# Editing an antibody Fv against an Acetobacteraceae DUF937 domain-containing protein

Target sequence: MGLFNGISGLISGLAEGQPAGSLAEALEGSGISLSDLTQTLRQSDLGPHVASWLGAGENLPVSVEDVRQALGDPLVERIAAQFGIDTSAAAQLLAQHLPAAVSQAAPGDETTDDE

Starting Fv sequence: VH: QVQLPESGPRLVKPSETLSLTCSVSGESVNNETIIWTWIRQHPGKGLEWIGNIFLGEVTLYSPSLKTRLTISIDTSKNQFYLRLNSATAADTAVYYCARMNWERIGPGHLYFAMDVWGQGTTVTVSS VL: DIVMTQSPLSLPVTPGEPASISCRSSQSLVDDDGNNYFDWYLQKPGQSPQLLIYLASKRASGVPDRFSGSGSGTYFTLKISRVEAEDVGVYYCMQTWEGHQTFGQGTKVEIK

Here is the predicted structure of the unmutated complex.
Amino acid sequence: MGLFNGISGLISGLAEGQPAGSLAEALEGSGISLSDLTQTLRQSDLGPHVASWLGAGENLPVSVEDVRQALGDPLVERIAAQFGIDTSAAAQLLAQHLPAAVSQAAPGDETTDDE
Amino acid sequence: QVQLPESGPRLVKPSETLSLTCSVSGESVNNETIIWTWIRQHPGKGLEWIGNIFLGEVTLYSPSLKTRLTISIDTSKNQFYLRLNSATAADTAVYYCARMNWERIGPGHLYFAMDVWGQGTTVTVSS
Amino acid sequence: DIVMTQSPLSLPVTPGEPASISCRSSQSLVDDDGNNYFDWYLQKPGQSPQLLIYLASKRASGVPDRFSGSGSGTYFTLKISRVEAEDVGVYYCMQTWEGHQTFGQGTKVEIK
Repeated sequence: MGLFNGISGLISGLAEGQPAGSLAEALEGSGISLSDLTQTLRQSDLGPHVASWLGAGENLPVSVEDVRQALGDPLVERIAAQFGIDTSAAAQLLAQHLPAAVSQAAPGDETTDDE
Repeated sequence: QVQLPESGPRLVKPSETLSLTCSVSGESVNNETIIWTWIRQHPGKGLEWIGNIFLGEVTLYSPSLKTRLTISIDTSKNQFYLRLNSATAADTAVYYCARMNWERIGPGHLYFAMDVWGQGTTVTVSS
Repeated sequence: DIVMTQSPLSLPVTPGEPASISCRSSQSLVDDDGNNYFDWYLQKPGQSPQLLIYLASKRASGVPDRFSGSGSGTYFTLKISRVEAEDVGVYYCMQTWEGHQTFGQGTKVEIK
């Protein structure tokens, strides 16, 4: 499967105004839920960042290196393979888009869409 | 109408950094559905892909250039950039920026192609 | 790397006659849905490249219908049904199967 095949699904979803849903759907194919990623990050040195993403204020940014350290290389490599990109690009994609995706994601309750 | 003029120094000394700018007009460089691309063409040779930047700041680089290459974006100036460290004579080329735009070919499935190119800028790496 | 091999590398043509260029890839470029991740570009003398054909067979906007692309998997053909003087230049095939995109060597088309 060509490189832009994995990316085209994500880009199509983002263009339709569904950033949290589109990232979550793209990750599902690799066996990874957004909620599991959030929990992993919450238990890492990025706990304060995750708290900011879930809160009312601005989302604290994260670096590519912080994401790699918090998630670990095996998980980043699985995500890279799912998207058909290298691990550097996968870590960059997560650092850029994960804060907004976590901020917008439902906490497992159907009433969260009233945001 | 989208236009992508390239600019930068025409002469770069060996070991220095080759730096180029692509100025985007007619479209926002921050459009997350677009893949922004650098291509080069050595004297009398064919085309060589250098790298892309997309989804804000995600980058893909040619493996042969990856260790020397940085592609970046400045949304406030509507520009994206090429930096190639430690230049050698082998980096002498015409450099193009290009837009990879999409066409939908199925549910959640887009095909990307370079539908708009800049006019090209010649860079010579020489003492 | 996926190697793209064009033939011929030089193609002298007579206006009004047909022309054909082939490109072979070292790996298959077709997905399970039948999409071929393969494009043709034309670089006219003194100009930057322009997209001519994408998805192996679809003409880009503004490209005359005398240009047609065909092929699948590892072998692709560009045909010009009646060459015109403005069709001179170097034609490049390109694969978009891998992120390390690669071009063929180019086929120089010139009036004989």

The site spans the target's N-terminal tail, the helix that follows, and a second patch from Gly84 to His97. Antibody residues are marked HC (heavy chain) or LC (light chain) and numbered sequentially along each chain; unmarked residues belong to the target. All structures and binding effects described here are computed, and none is a laboratory measurement.

## Trial 1: HC glycine 56 to asparagine, LC aspartate 31 to lysine, LC glycine 99 to valine

HC Gly56 grazes Gln96, LC Gly99 grazes Leu3, and LC Asp31 has no stable contact. The variant scores far below the starting design in the prediction. It cannot be placed reliably on the target, so the cause is unresolved.

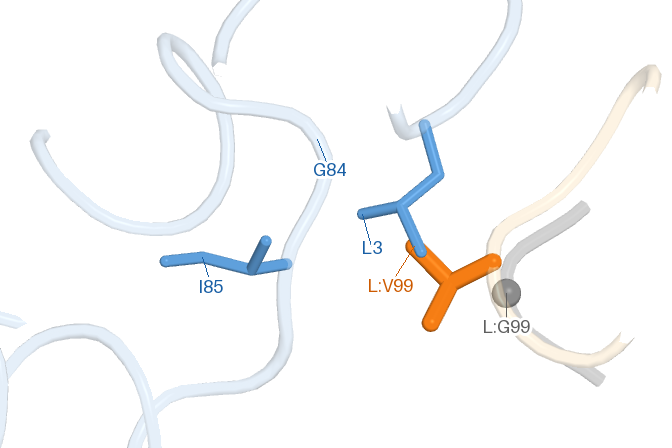
LC glycine 99 to valine, superposed on the earlier pose near Leu3, Gly84 and Ile85, with the old side chain gray, the new one orange and the target blue. In every panel, a dashed line is a polar contact in that particular model; the text follows the consensus of the predictions, so the two can differ.

## Trial 2: HC asparagine 52 to glycine, glycine 56 to arginine, leucine 110 to lysine

HC Asn52 brushes Phe4 and HC Gly56 brushes Gln96. HC Leu110 lies against Ser8, Ile11 and Ser12, with a backbone hydrogen bond to Ser8. Computed binding goes down sharply, and no dependable pose emerges. A charge beside Ile11 may be costly, though either other edit could contribute.

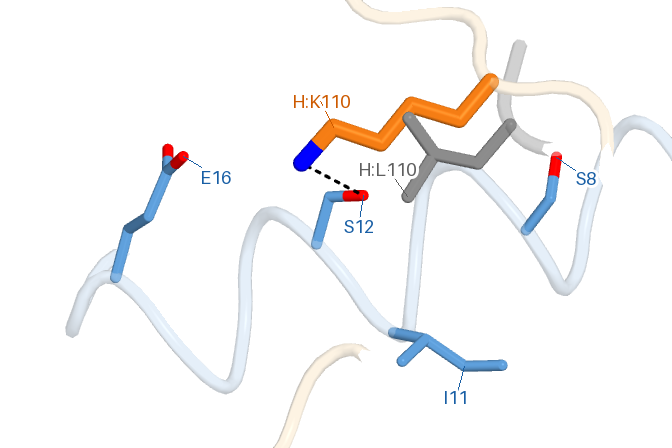
HC leucine 110 to lysine, with Ser8, Ile11, Ser12 and Glu16.

## Trial 3: LC glycine 99 to tryptophan

LC Gly99 has only its faint contact with Leu3. The predicted effect is positive, and this variant becomes the current lead. The new indole rests on Ile85 and Asp86, while LC Trp97 gains a backbone hydrogen bond with Gly2. The large ring probably buries surface that glycine cannot reach.

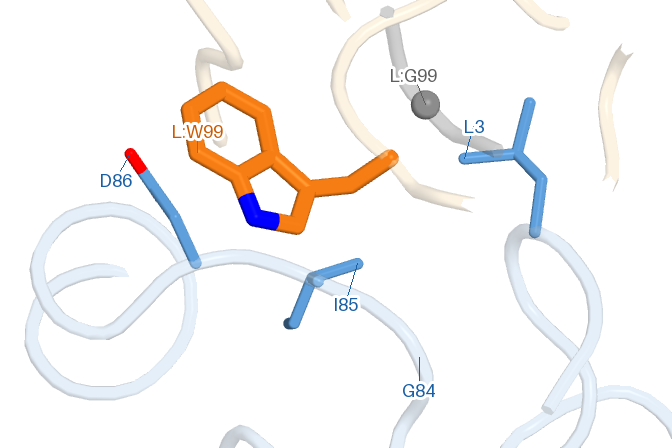
LC glycine 99 to tryptophan, with Leu3, Gly84, Ile85 and Asp86.

## Trial 4: HC leucine 55 to asparagine, glutamate 57 to alanine, glycine 108 to threonine

HC Leu55 covers Leu10 and Ile11. The backbones of HC Leu55, HC Glu57 and HC Gly108 hydrogen-bond to His97, Gln96 and Gly9, respectively. By the model, the variant is much less likely to bind than the current lead. Its placement is uncertain, but polar asparagine plausibly suits the hydrophobic patch poorly.

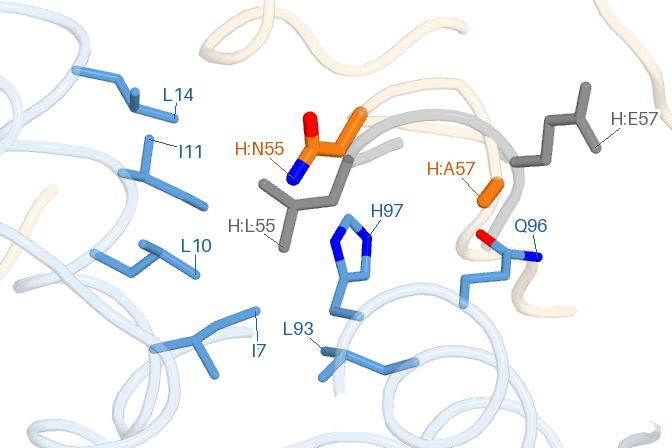
HC leucine 55 to asparagine and glutamate 57 to alanine, superposed on the earlier pose near Leu10, Ile11, Gln96 and His97.

## Trial 5: HC glycine 108 to lysine

HC Gly108 shares a backbone hydrogen bond with Gly9. The variant comes out far behind in the prediction, without a trustworthy pose. With the loop as it stands, this close approach may leave no room for a side chain.

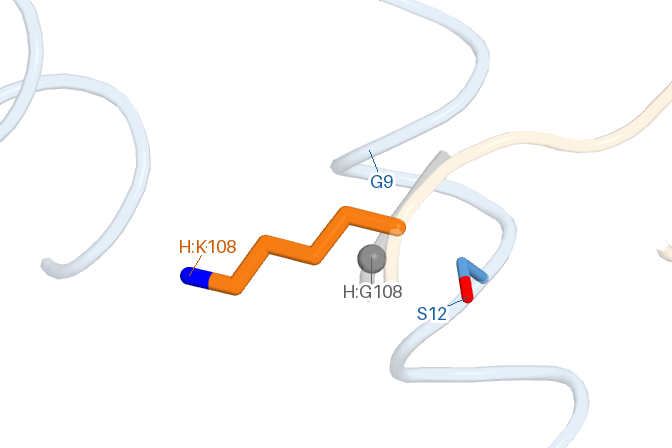
HC glycine 108 to lysine, with Gly9 and Ser12.

## Trial 6: HC glycine 106 to serine, proline 107 to arginine, alanine 113 to phenylalanine

None of these CDR-H3 residues touches the target consistently. Computed binding goes up, and the edits enter the current lead. The new residues also stay clear of the target. Elsewhere, HC Leu60 gains Ala89, while HC Glu32 loses its packing on Leu14 and HC Thr33 on Ile11. The contacts do not explain the gain; altered loop shape is one possibility.

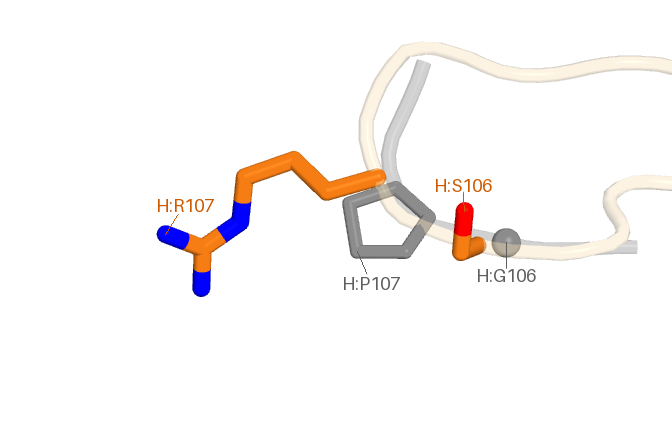
HC glycine 106 to serine and proline 107 to arginine, with no target residue close enough to draw.

## Trial 7: HC glutamate 103 to aspartate, HC glycine 108 to lysine, LC tyrosine 37 to arginine

HC Glu103 has no lasting contact, HC Gly108 now only skims Ser8 and Gly9, and LC Tyr37 rests on Gly2. The variant comes out ahead in the prediction and replaces the current lead.

LC Arg37 keeps the Gly2 contact and adds hydrogen bonds to Asn5 and the Leu3 backbone. Its long, hydrogen-donating side chain is a plausible source of the gain, although it is not tested alone. HC Asp103 stays off the target, and HC Lys108 merely skims it. That lysine, damaging in trial 5, may be tolerated because the backbone bond to Gly9 is already gone.

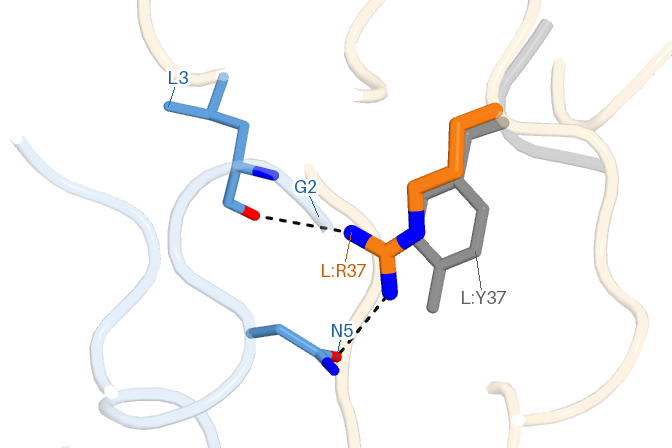
LC tyrosine 37 to arginine, with Gly2, Leu3 and Asn5.

## Trial 8: HC arginine 104 to lysine, LC arginine 37 to leucine, LC glutamine 101 to valine

HC Arg104 forms a salt bridge with Glu16, LC Arg37 holds Gly2, Leu3 and Asn5, and LC Gln101 lies against Leu3. The predicted effect is strongly negative. HC Lys104 preserves the bridge, but both new LC residues lose the target and the pose moves. Releasing the N-terminal tail is the likely cost.

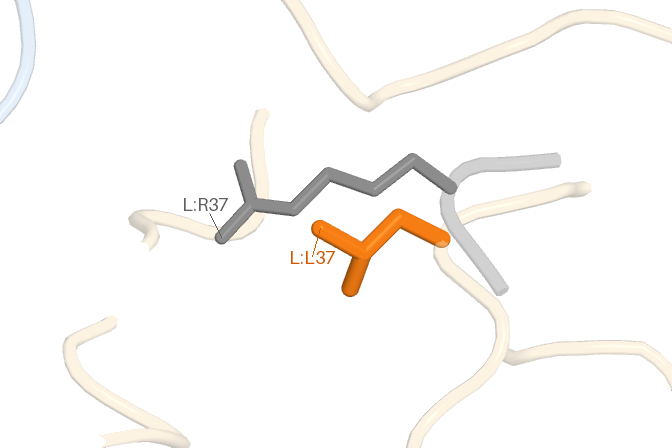
LC arginine 37 to leucine, with the old binder superposed on the new pose and no target residue close enough to draw.

## Trial 9: HC glutamate 32 to lysine

HC Glu32 lightly touches Ile11 and Leu14. Computed binding is essentially unchanged, and the current lead stays. HC Lys32 settles against Leu14, but charge seems to matter little here.

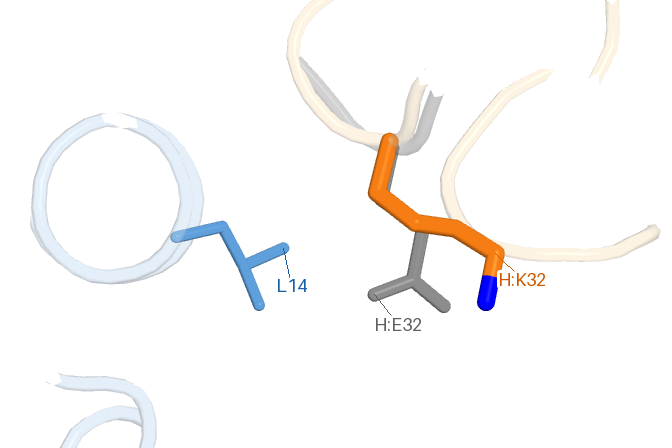
HC glutamate 32 to lysine, with Leu14.

## Trial 10: HC arginine 104 to asparagine, LC aspartate 31 to serine, LC arginine 37 to histidine

HC Arg104 pairs with Glu16, LC Asp31 grazes Met1, and LC Arg37 hydrogen-bonds to Leu3 and Asn5. The model scores the variant far below the current lead. Neutral HC Asn104 forfeits the salt bridge, and the shorter LC His37 retains only Gly2; LC Ser31 still grazes Met1. New packing by HC Trp102 on Ser12 and HC Phe112 on Leu3 apparently cannot offset the polar losses.

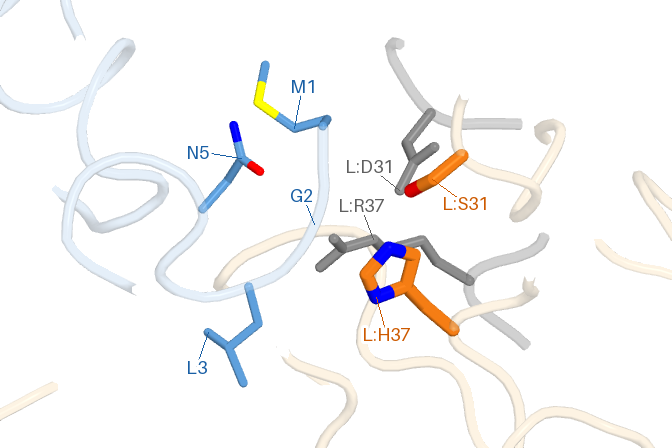
LC arginine 37 to histidine and aspartate 31 to serine, with Met1, Gly2, Leu3 and Asn5.

## Trial 11: HC asparagine 52 to tyrosine, leucine 110 to glycine, phenylalanine 112 to glutamate

HC Asn52 brushes Phe4, HC Leu110 covers Ser8, Ile11 and Ser12, and HC Phe112 presses on Phe4 and Ile11. Predicted binding drops steeply, with no reliable placement. Removing the leucine and introducing a carboxylate probably dismantles the hydrophobic center, though the edits cannot be separated.

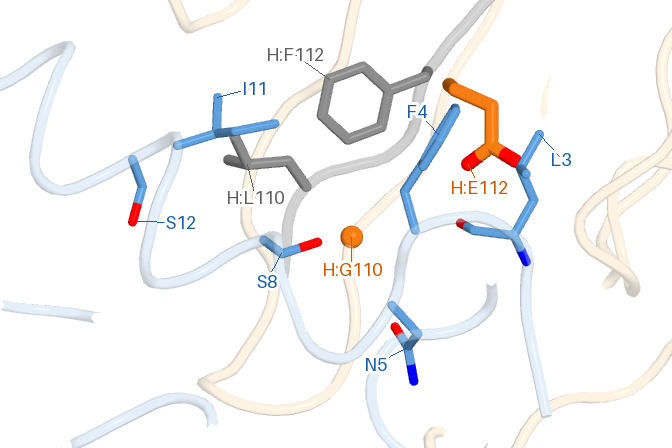
HC phenylalanine 112 to glutamate and leucine 110 to glycine, superposed on the earlier pose near Phe4, Ser8, Ile11 and Ser12.

## Trial 12: HC isoleucine 35 to tyrosine, leucine 55 to arginine, glutamate 57 to leucine

HC Ile35 contacts Phe4, and HC Leu55 contacts Leu10, Ile11 and Leu93. The backbones of HC Leu55 and HC Glu57 bond to His97 and Gln96. The variant falls far behind in the prediction, and its pose is undetermined. As in trial 4, a polar replacement for HC Leu55 is suspect; the bulky tyrosine may also crowd Phe4.

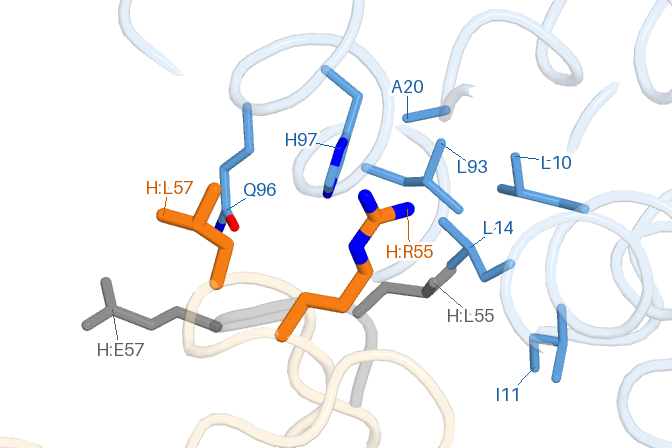
HC leucine 55 to arginine and glutamate 57 to leucine, superposed on the earlier pose near Leu10, Ile11, Leu93, Gln96 and His97.

## Trial 13: HC valine 58 to isoleucine, HC arginine 104 to lysine, LC tryptophan 99 to alanine

HC Val58 sits against Ala89, Gln92 and Leu93, HC Arg104 pairs with Glu16, and LC Trp99 covers Ile85 and Asp86. By the model, this variant is less likely to bind. HC Ile58 keeps the same partners, but HC Lys104 misses the salt bridge this time and LC Ala99 reaches only Ile85. The backbone bonds to Gln96 and His97 also disappear, so several losses may share the blame.

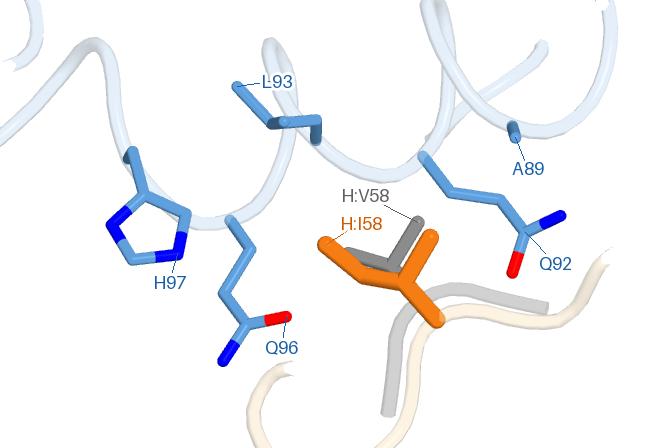
HC valine 58 to isoleucine, with Ala89, Gln92, Leu93, Gln96 and His97.

## Trial 14: HC histidine 109 to glycine

HC His109 skims Asn5 and Ser8. The predicted effect is neutral, leaving the current lead in place. HC Gly109 still skims Ser8, and HC Arg104 gains a hydrogen bond to Ser12. The imidazole appears dispensable.

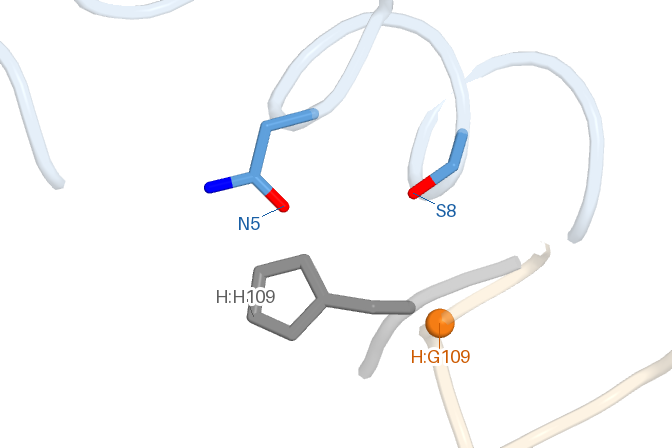
HC histidine 109 to glycine, with Asn5 and Ser8.

## Trial 15: HC threonine 59 to arginine, LC arginine 37 to glycine, LC glutamate 98 to aspartate

HC Thr59 hydrogen-bonds to Gln92 through backbone and side chain, LC Arg37 holds the tail, and LC Glu98 grazes Leu3. Computed binding goes down. HC Arg59 keeps only the backbone bond, LC Gly37 loses the target, and LC Asp98 changes little. The missing side-chain hydrogen bonds probably account for the decline.

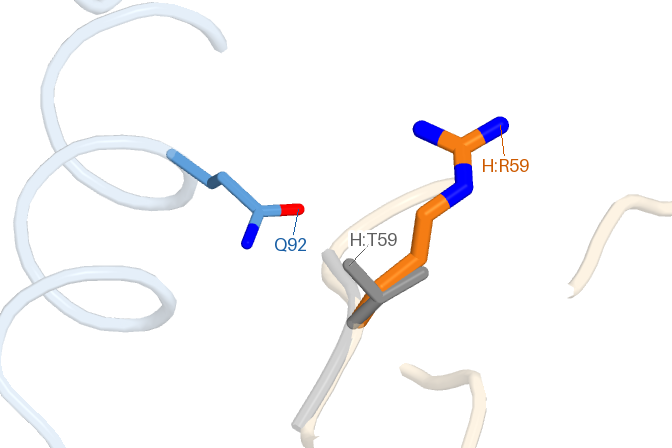
HC threonine 59 to arginine, with Gln92.

## The final design

The best design is that of trial 7, which combines the edits of trials 3, 6 and 7. It scores far above the start in the prediction, with a confidently modelled interface.

Final sequence: VH: QVQLPESGPRLVKPSETLSLTCSVSGESVNNETIIWTWIRQHPGKGLEWIGNIFLGEVTLYSPSLKTRLTISIDTSKNQFYLRLNSATAADTAVYYCARMNWDRISRKHLYFFMDVWGQGTTVTVSS VL: DIVMTQSPLSLPVTPGEPASISCRSSQSLVDDDGNNRFDWYLQKPGQSPQLLIYLASKRASGVPDRFSGSGSGTYFTLKISRVEAEDVGVYYCMQTWEWHQTFGQGTKVEIK

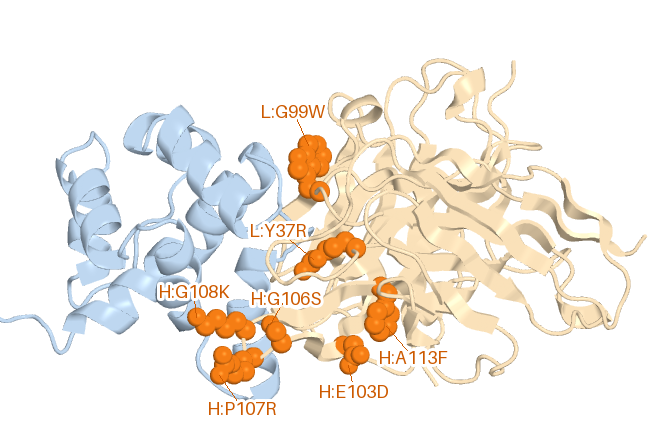
The final complex, with the target pale blue, the binder pale orange and side chains that differ from the start as orange spheres.

## What the target wants from a binder

The predictions favor hydrophobic side chains at HC Ile35, HC Phe54, HC Leu55, HC Leu110 and HC Phe112, covering Phe4, Ile7, Leu10 and Ile11. On the second patch they favor a large aromatic at LC position 99, against Ile85 and Asp86, and retain aliphatic HC Val58 and HC Leu60 and the CDR-H2 hydrogen bonds to Gln92, Gln96 and His97.

Around this core, the favored design uses LC Arg37 to hydrogen-bond to the tail and HC Arg104 to pair with Glu16, while framework HC Lys66 pairs with Asp86. HC positions 32 and 109 tolerate the edits tried, and lysine at HC position 108 depends on context. The predictions argue against polar or charged residues in the hydrophobic center and against replacing either arginine, although that evidence comes from combined edits.